A phenylalanine on a strand of the target lies beneath helix 3 of the starting binder, its ring touched by two side chains. The target is a SET domain-containing protein-lysine N-methyltransferase from Verrucomicrobiota, and the binder is a 75-residue miniprotein. All structures and binding effects described here are predicted by computer, and none is measured.

Target: MAKNKTKKNKWVFVKDSGIHGKGVFAKRNIPKEKRIMEYVGERISKKESQRRGTKQMEEAAKNRKVGAVYIFDLNKKWDIDGNVPENIARFANHSCNENCDAFNIDNRIFYYTSKKIKKGQEILIDYGYDLEHFLDHTCKCGSDNCVGFIVAKDDRPKLKKMRSRKKSKSLLKKSKKRQVA

Starting binder: NEEEIKEEFRFNIRMIKHIGRKMPKEEFEKMLEEIEKALSKAKSDEEAVQGVQKVLREYMEKLYSSGLGKGARPR

Backbone model:
């Protein structure tokens, strides 16, 4: 039994968001640019990170309620595996219209609000995956600026242009439009 | 409150050290000058903390605008 095992976060709490797993939500109104939580976990070598990342992806393919990967790139030597009970930040979901940013400050990862957040609103970050693997990361966040995939902001215009060309060809067959609707 | 202000001061020091390790010397010296200006304008400890934090966030944005994925996202 740990004396200091669970310090309640002043700003946020974890809530089950239905069949898609958990989310992180505001306990109270949070001002813009406030540091609200740290992404904590085990520091692991790049080799171990690759091994664990593969395993986590395999588990996510079997069980939709399990998050895909909880590993962040920390520095040249280490990654951080956030799949530990004390890391509530691992439950922060993606949105293309995010309200928080994650920063690596002195080899620790902190979440800051980028907008004012009202009590009860969900904490949302932009996962910003590389364009090369965009097909693996579909996005249904519903934001006006969403391009249907989780990619870095700088890459979204390029992907949007690619999707416009693909959508035009797909409209001739009309199968993708009905599937999306 | 006073303990929250002290905690924010301690974190500001951590941010200054972090930025100093990653930013060119010339840019870091500019940041320090801006911090000194923010401190000279502050009329309370709270204003001092907030003024310094504003400068630090501006320089953090410069660091991250030049490099995607520096601890900003899961793999």
């Amino acid at each position: 039994m740990a004396k200091n095992k669970t310090k309640k976060n002043k700003w946020v709490f974890v809530k089950d968001s239905g069949i898609h797993g958990k989310g992180v939500f505001a306990k109270r109104n949070i001002p813009k640019e406030k540091r609200i939580m740290e992404y904590v976990g085990e520091r692991i070598s790049k080799k171990e990170s690759q091994r664990r990342g593969t395993k986590q992806m395999e588990e996510a393919a079997k069980n939709r309620k399990v998050g895909a990967v909880y590993i962040f790139d920390l520095n040249k030597k280490w990654d951080i595996d956030g799949n530990v009970p004390e890391n509530i930040a691992r439950f922060a979901n993606h949105s293309c219209n995010e309200n928080c940013d994650a920063f690596n400050i002195d080899n620790r990862i902190f979440y800051y609000t980028s907008k004012k957040i009202k009590k009860g609103q969900e904490i949302l970050i932009d996962y910003g995956y590389d364009l090369e693997h965009f097909l693996d990361h579909t996005c249904k966040c519903g934001s006006d600026n969403c391009v249907g995939f989780i990619v870095a902001k700088d890459d979204r215009p390029k992907l949007k242009k690619m999707r416009s060309r693909k959508k035009s060809k797909s409209l001739l067959k009309k199968s993708k439009k009905r599937q999306v609707a | 409150n006073e303990e929250e202000i002290k905690e924010e001061f301690r974190f500001n020091i951590r941010m200054i050290k972090h930025i100093g390790r990653k930013m060119p010397k010339e840019e870091f010296e500019k940041m320090l000058e801006e911090i000194e200006k923010a401190l000279s304008k502050a009329k309370s400890d709270e204003e001092a903390v907030q003024g310094v934090q504003k400068v630090l966030r501006e320089y953090m944005e410069k660091l991250y605008s030049s490099g995607l994925g520096k601890g900003a996202r899961p793999r």

That phenylalanine is F103. Names of this form always denote target residues, while binder residues go by position. Helix 1 runs past R35, I105 and D106, and a terminal loop reaches F72 and Y127. Each candidate is built from, and compared with, the best design so far, called the incumbent.

## Candidate 1

The substitutions are F to L at position 11 and R to E at position 57. The phenylalanine rests against R35, I105 and F110, and the arginine forms a salt bridge with E33. The candidate is inferior by the score, and its placement is uncertain. Acid facing acid and a smaller hydrophobic side chain could both contribute.

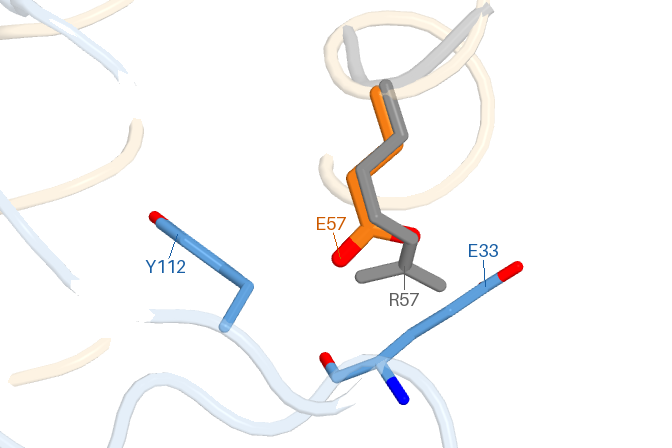
R to E at position 57 near E33 and Y112, overlaid on the earlier pose, with the old side chain gray, the new orange and target residues blue. Throughout, dashed lines are the polar contacts of just the one model drawn; only those that persist from model to model count as bonds in the text.

## Candidate 2

This candidate combines F to Y at position 11, R to Y at position 57 and P to K at position 74. The first two sites retain their starting contacts, and the loop proline touches F72 and Y127.

By the score it is far superior, and all three substitutions enter the incumbent. Position 11 keeps R35 and F110. The tyrosine at 57 spreads over E33, F103, Y112 and S114 and hydrogen-bonds to D101. The lysine lies among Y39, F72, Y127 and Y129 and makes a backbone hydrogen bond to Y127, which proline, lacking an amide hydrogen, cannot donate. Both expanded contacts plausibly help.

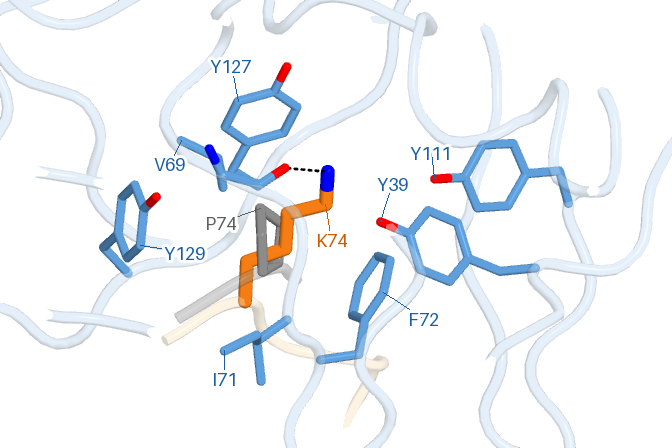
P to K at position 74, with Y39, F72, Y127 and Y129.

## Candidate 3

E to A at position 8 replaces a salt-bridge partner of R35, and Q to K at position 50 replaces a residue grazing K34. The result is far inferior by the score, with no reliable binding mode. Both changes make the binder more positive opposite basic residues, a likely cost.

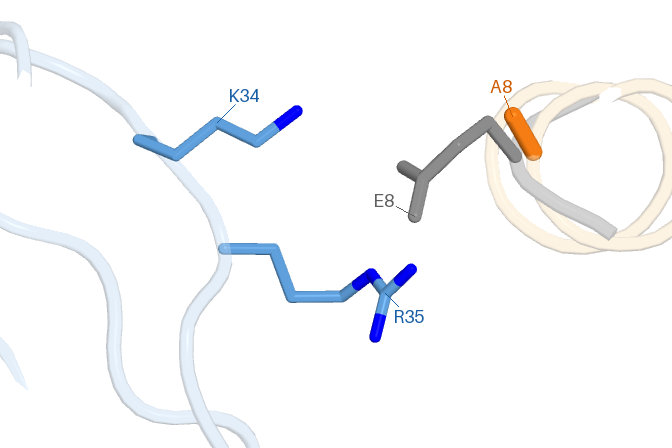
E to A at position 8 near K34 and R35, overlaid on the earlier pose.

## Candidate 4

The changes are K to Y at position 54, Y to F at position 57 and R to Y at position 73. The old side chains bond, respectively, to E33, to D101, and to both D130 and D155. The candidate proves inferior by the score. The binder shifts and all those bonds disappear, leaving the new rings with packing alone, probably a poor exchange beside acidic residues.

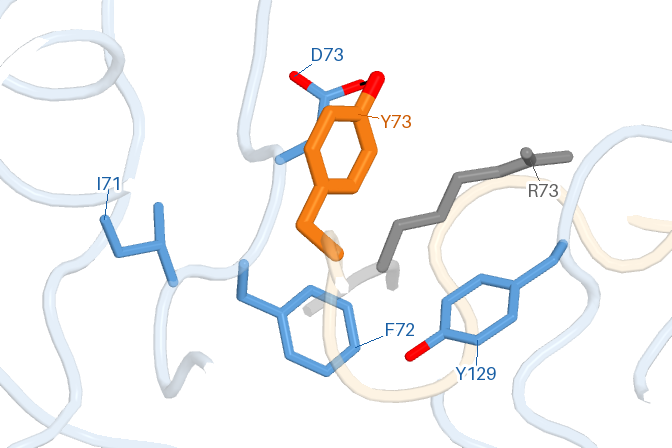
R to Y at position 73 near F72 and D73, with the old binder overlaid on the new pose.

## Candidate 5

K to S at position 54 alters the salt-bridge partner of E33. Y to Q at position 64 replaces a ring that touches F103 and bonds to the N104 backbone.

This pair is superior by the score and is carried forward. Serine hydrogen-bonds to E33, glutamine keeps the F103 contact, and position 50 gains a bond to the E33 backbone. The shorter side chains may let helix 3 settle better, although several other contacts are lost.

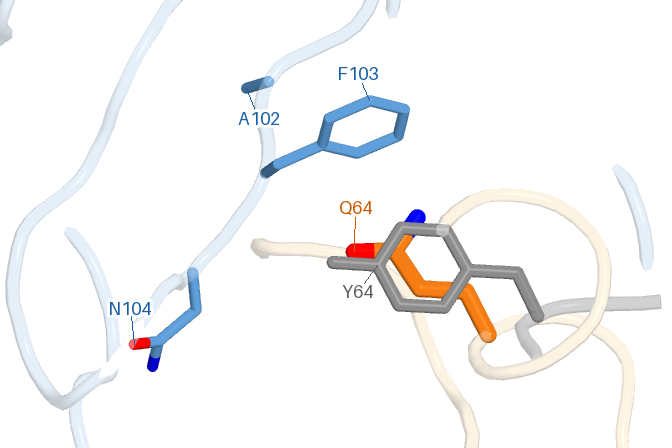
Y to Q at position 64, with F103 and N104.

## Candidate 6

Here R to G at position 10, which has no stable contact, accompanies E to L at position 61, which sits near the like charge of D101.

The score rates the candidate superior, making it the incumbent. Glycine remains out of contact, while leucine meets F103. Trading repulsion for hydrophobic packing is the likelier explanation, though neither substitution is tested alone.

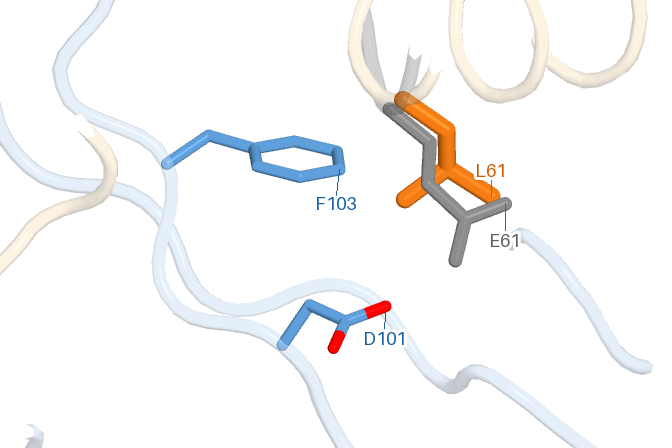
E to L at position 61, with D101 and F103.

## Candidate 7

The substitutions are Y to T at position 11, against R35 and F110, and Q to Y at position 64, against F103. By the score, this is inferior. Threonine keeps both neighbours and tyrosine regains the N104 bond, but position 8 loses its bridge to R35. The smaller residue may support that region less well.

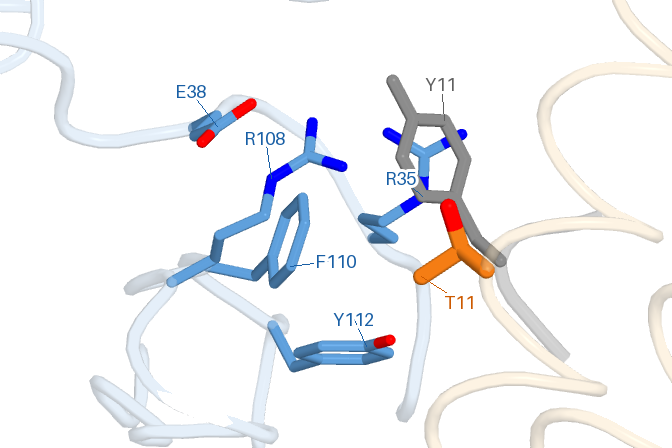
Y to T at position 11, with R35 and F110.

## Candidate 8

H to T at position 18 is paired with Q to A at position 50. Histidine touches I105 and bonds to the N104 and D106 backbones, while glutamine bonds to E33 and K34. The pair is inferior by the score. Threonine misses N104 and alanine makes no lasting contact, so lost hydrogen bonds probably matter.

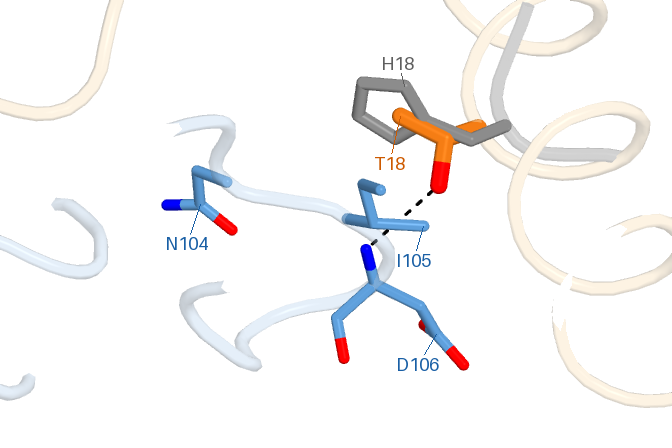
H to T at position 18, with N104, I105 and D106.

## Candidate 9

M to F at position 15, against I105 and Y112, comes with Q to N at position 50, bonded to E33 and K34. The score is essentially unchanged, and the incumbent stays. The ring adds F103 while the shorter amide keeps only K34, effects that may cancel.

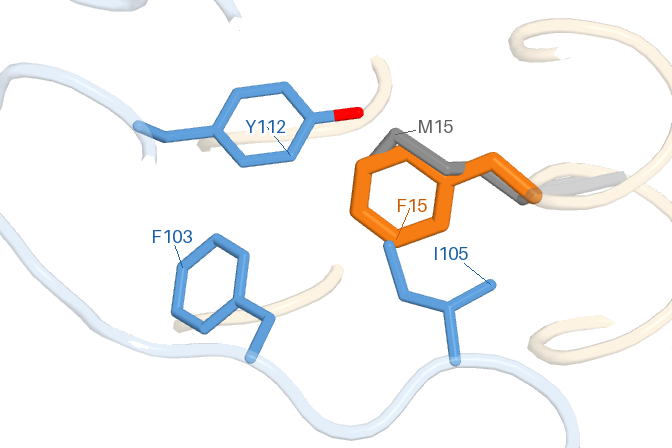
M to F at position 15, with F103, I105 and Y112.

## Candidate 10

This candidate has R to W at position 14, Y to W at position 57 and A to G at position 72. Arginine bridges to D106, tyrosine bonds to D101, and alanine nestles among F72, A102, F103 and I109.

It is far inferior by the score. The tryptophans pack but form neither bond, glycine only brushes the target, and position 18 loses its backbone partners. Added bulk seemingly cannot replace these specific interactions.

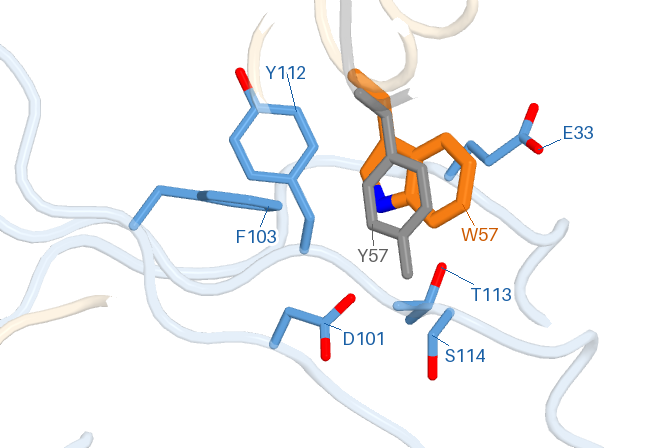
Y to W at position 57, with D101, F103 and Y112.

## Candidate 11

Y to W at position 11, beside R35 and F110, joins K to W at position 74, within the aromatic cluster. The score places this candidate as inferior. Position 11 adds R108, but the binder moves, and position 74 touches only M57 and Y129. The indole may fit the lysine's site poorly.

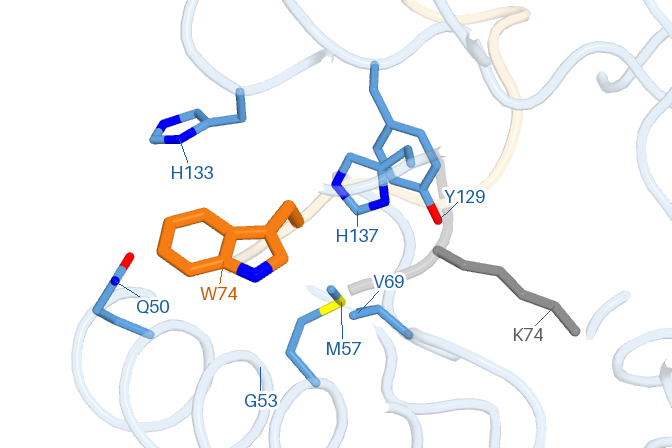
K to W at position 74 near M57 and Y129, with the old binder overlaid on the new pose.

## Candidate 12

H to V at position 18 and Q to A at position 50 replace the residues bonded to N104 and D106, and to E33 and K34. The outcome is inferior by the score. Valine touches I105 and D106, but neither new side chain can hydrogen-bond. Since candidate 8 shares the alanine, position 50 could explain both results.

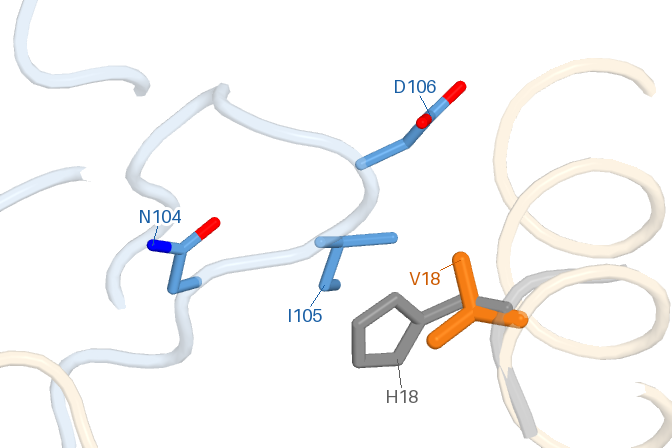
H to V at position 18, with N104, I105 and D106.

## Candidate 13

The changes are Y to L at position 11, against R35 and F110, and K to W at position 74, bonded to the Y127 backbone. By the score the candidate is inferior. Leucine keeps both neighbours, and tryptophan now reaches F72, Y127 and Y129, though without Y39 or the backbone bond. Touching the cluster apparently does not ensure a good fit.

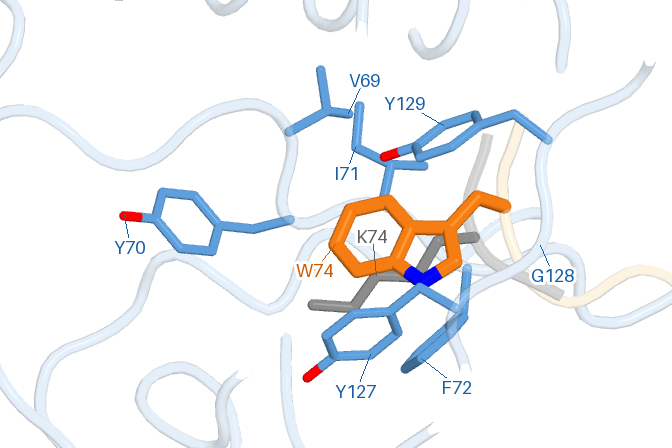
K to W at position 74, with F72, Y127 and Y129.

## Candidate 14

Q to Y at position 64, on F103, accompanies R to K at position 73, which bridges D130 and D155. The candidate is level with the incumbent by the score and is not adopted. Tyrosine bonds to N104, while lysine retains D130 and the backbone pairing with D73. One salt bridge may suffice, or tyrosine may compensate.

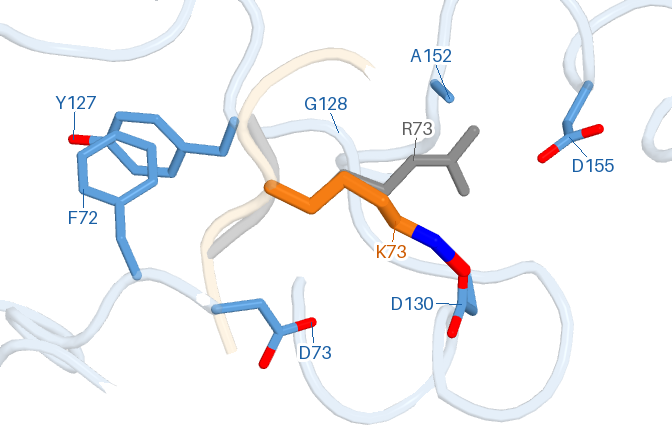
R to K at position 73, with D73, D130 and D155.

## Candidate 15

E to Q at position 58, near the like charge of E33, comes with K to V at position 74, amid the aromatic rings. The score scarcely moves, so the incumbent remains. Glutamine hydrogen-bonds to E33, perhaps offsetting valine's loss of Y39 and the Y127 backbone bond.

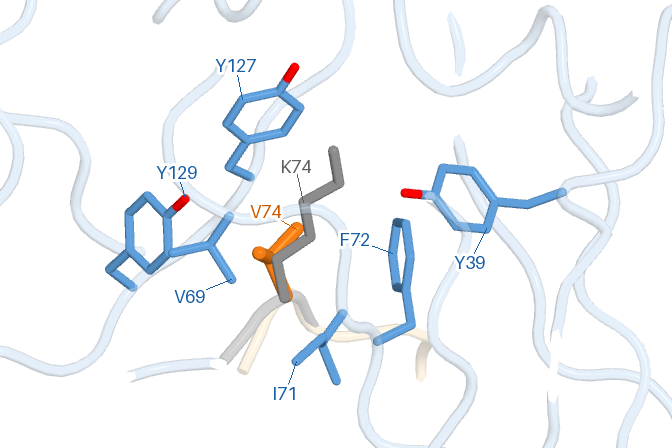
K to V at position 74, with Y39, F72, Y127 and Y129.

## Candidate 16

The substitutions are Q to F at position 64, K to L at position 70 and K to Y at position 74. The old residues respectively touch F103, skim D73 and D130, and occupy the aromatic cluster.

This combination is far inferior by the score. The binder shifts, positions 64 and 70 lack stable contacts, and the tyrosine moves to G53, V69 and I71. Displacement of the loop is a plausible cause.

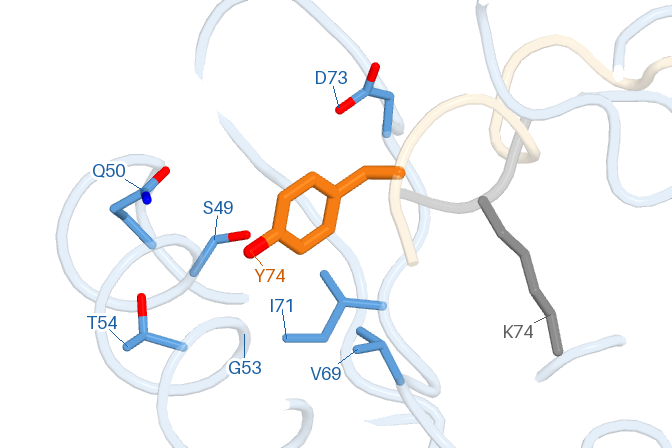
K to Y at position 74, with G53, V69 and I71.

## Candidate 17

R to Y at position 14, Y to F at position 57 and R to Q at position 73 alter the partners of D106, of D101, and of D130 and D155. The score marks the result as inferior. Much packing survives and position 14 bonds to the target backbone, but three salt bridges and the D101 hydrogen bond vanish, probably accounting for the decline.

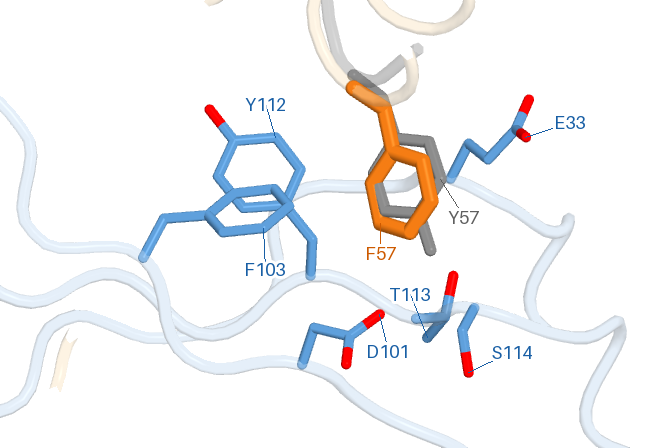
Y to F at position 57, with D101, F103 and Y112.

## Candidate 18

Y to F at position 11, against R35 and F110, is combined with K to R at position 74, in the aromatic cluster. The pair is inferior by the score. Phenylalanine adds I105, and arginine keeps the Y127 bond but misses Y39. Position 14 also loses its bonds to D106. These mixed changes leave the cause unclear.

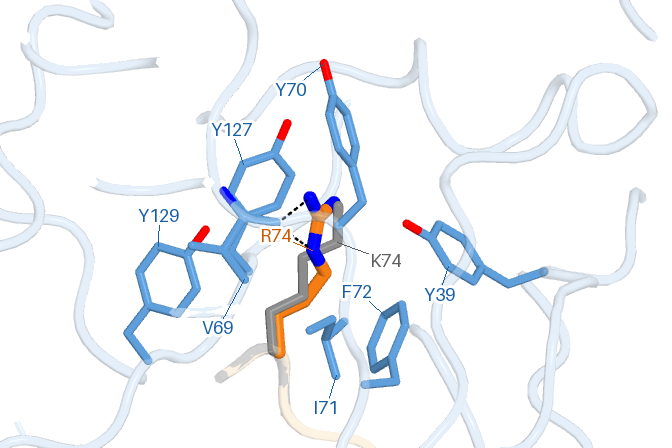
K to R at position 74, with Y39, F72, Y127 and Y129.

## What the predictions favor

The best design is candidate 6, far superior to the start by the score, with a confidently predicted interface.

Final binder: NEEEIKEEFGYNIRMIKHIGRKMPKEEFEKMLEEIEKALSKAKSDEEAVQGVQSVLYEYMLKLQSSGLGKGARKR

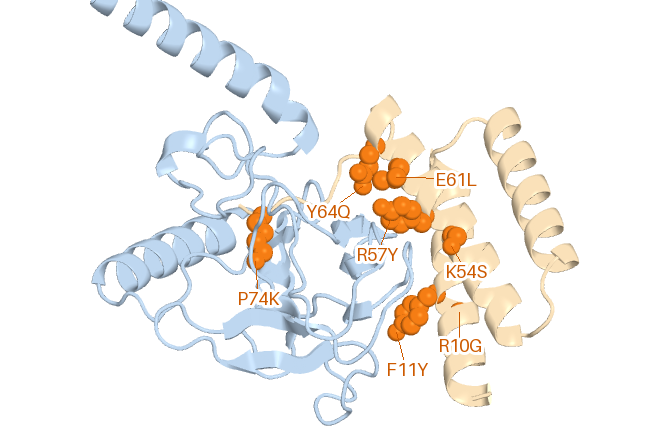
The final complex, with the target pale blue, the binder pale orange and side chains that differ from the start as orange spheres.

Because substitutions come in groups, individual preferences remain inferences. Around F103, the predictions favor tyrosine at position 57, which also bonds to D101, and hydrophobic residues at 60 and 61. Position 64 accepts glutamine or tyrosine. Toward E33 and K34, helix 3 suits polar residues, with an amide at 50 and serine at 54.

On helix 1, they favor an acid at 8 facing R35, tyrosine at 11, methionine or phenylalanine at 15, and arginine at 14 and histidine at 18 beside D106. The loop suits alanine at 72, a positive charge at 73 and lysine at 74 among the aromatic rings, with valine tolerated in one pairing. The changes to avoid, on these predictions, are large rings at 74, like charges facing each other, and bulk gained at the expense of polar bonds to the target's aspartates.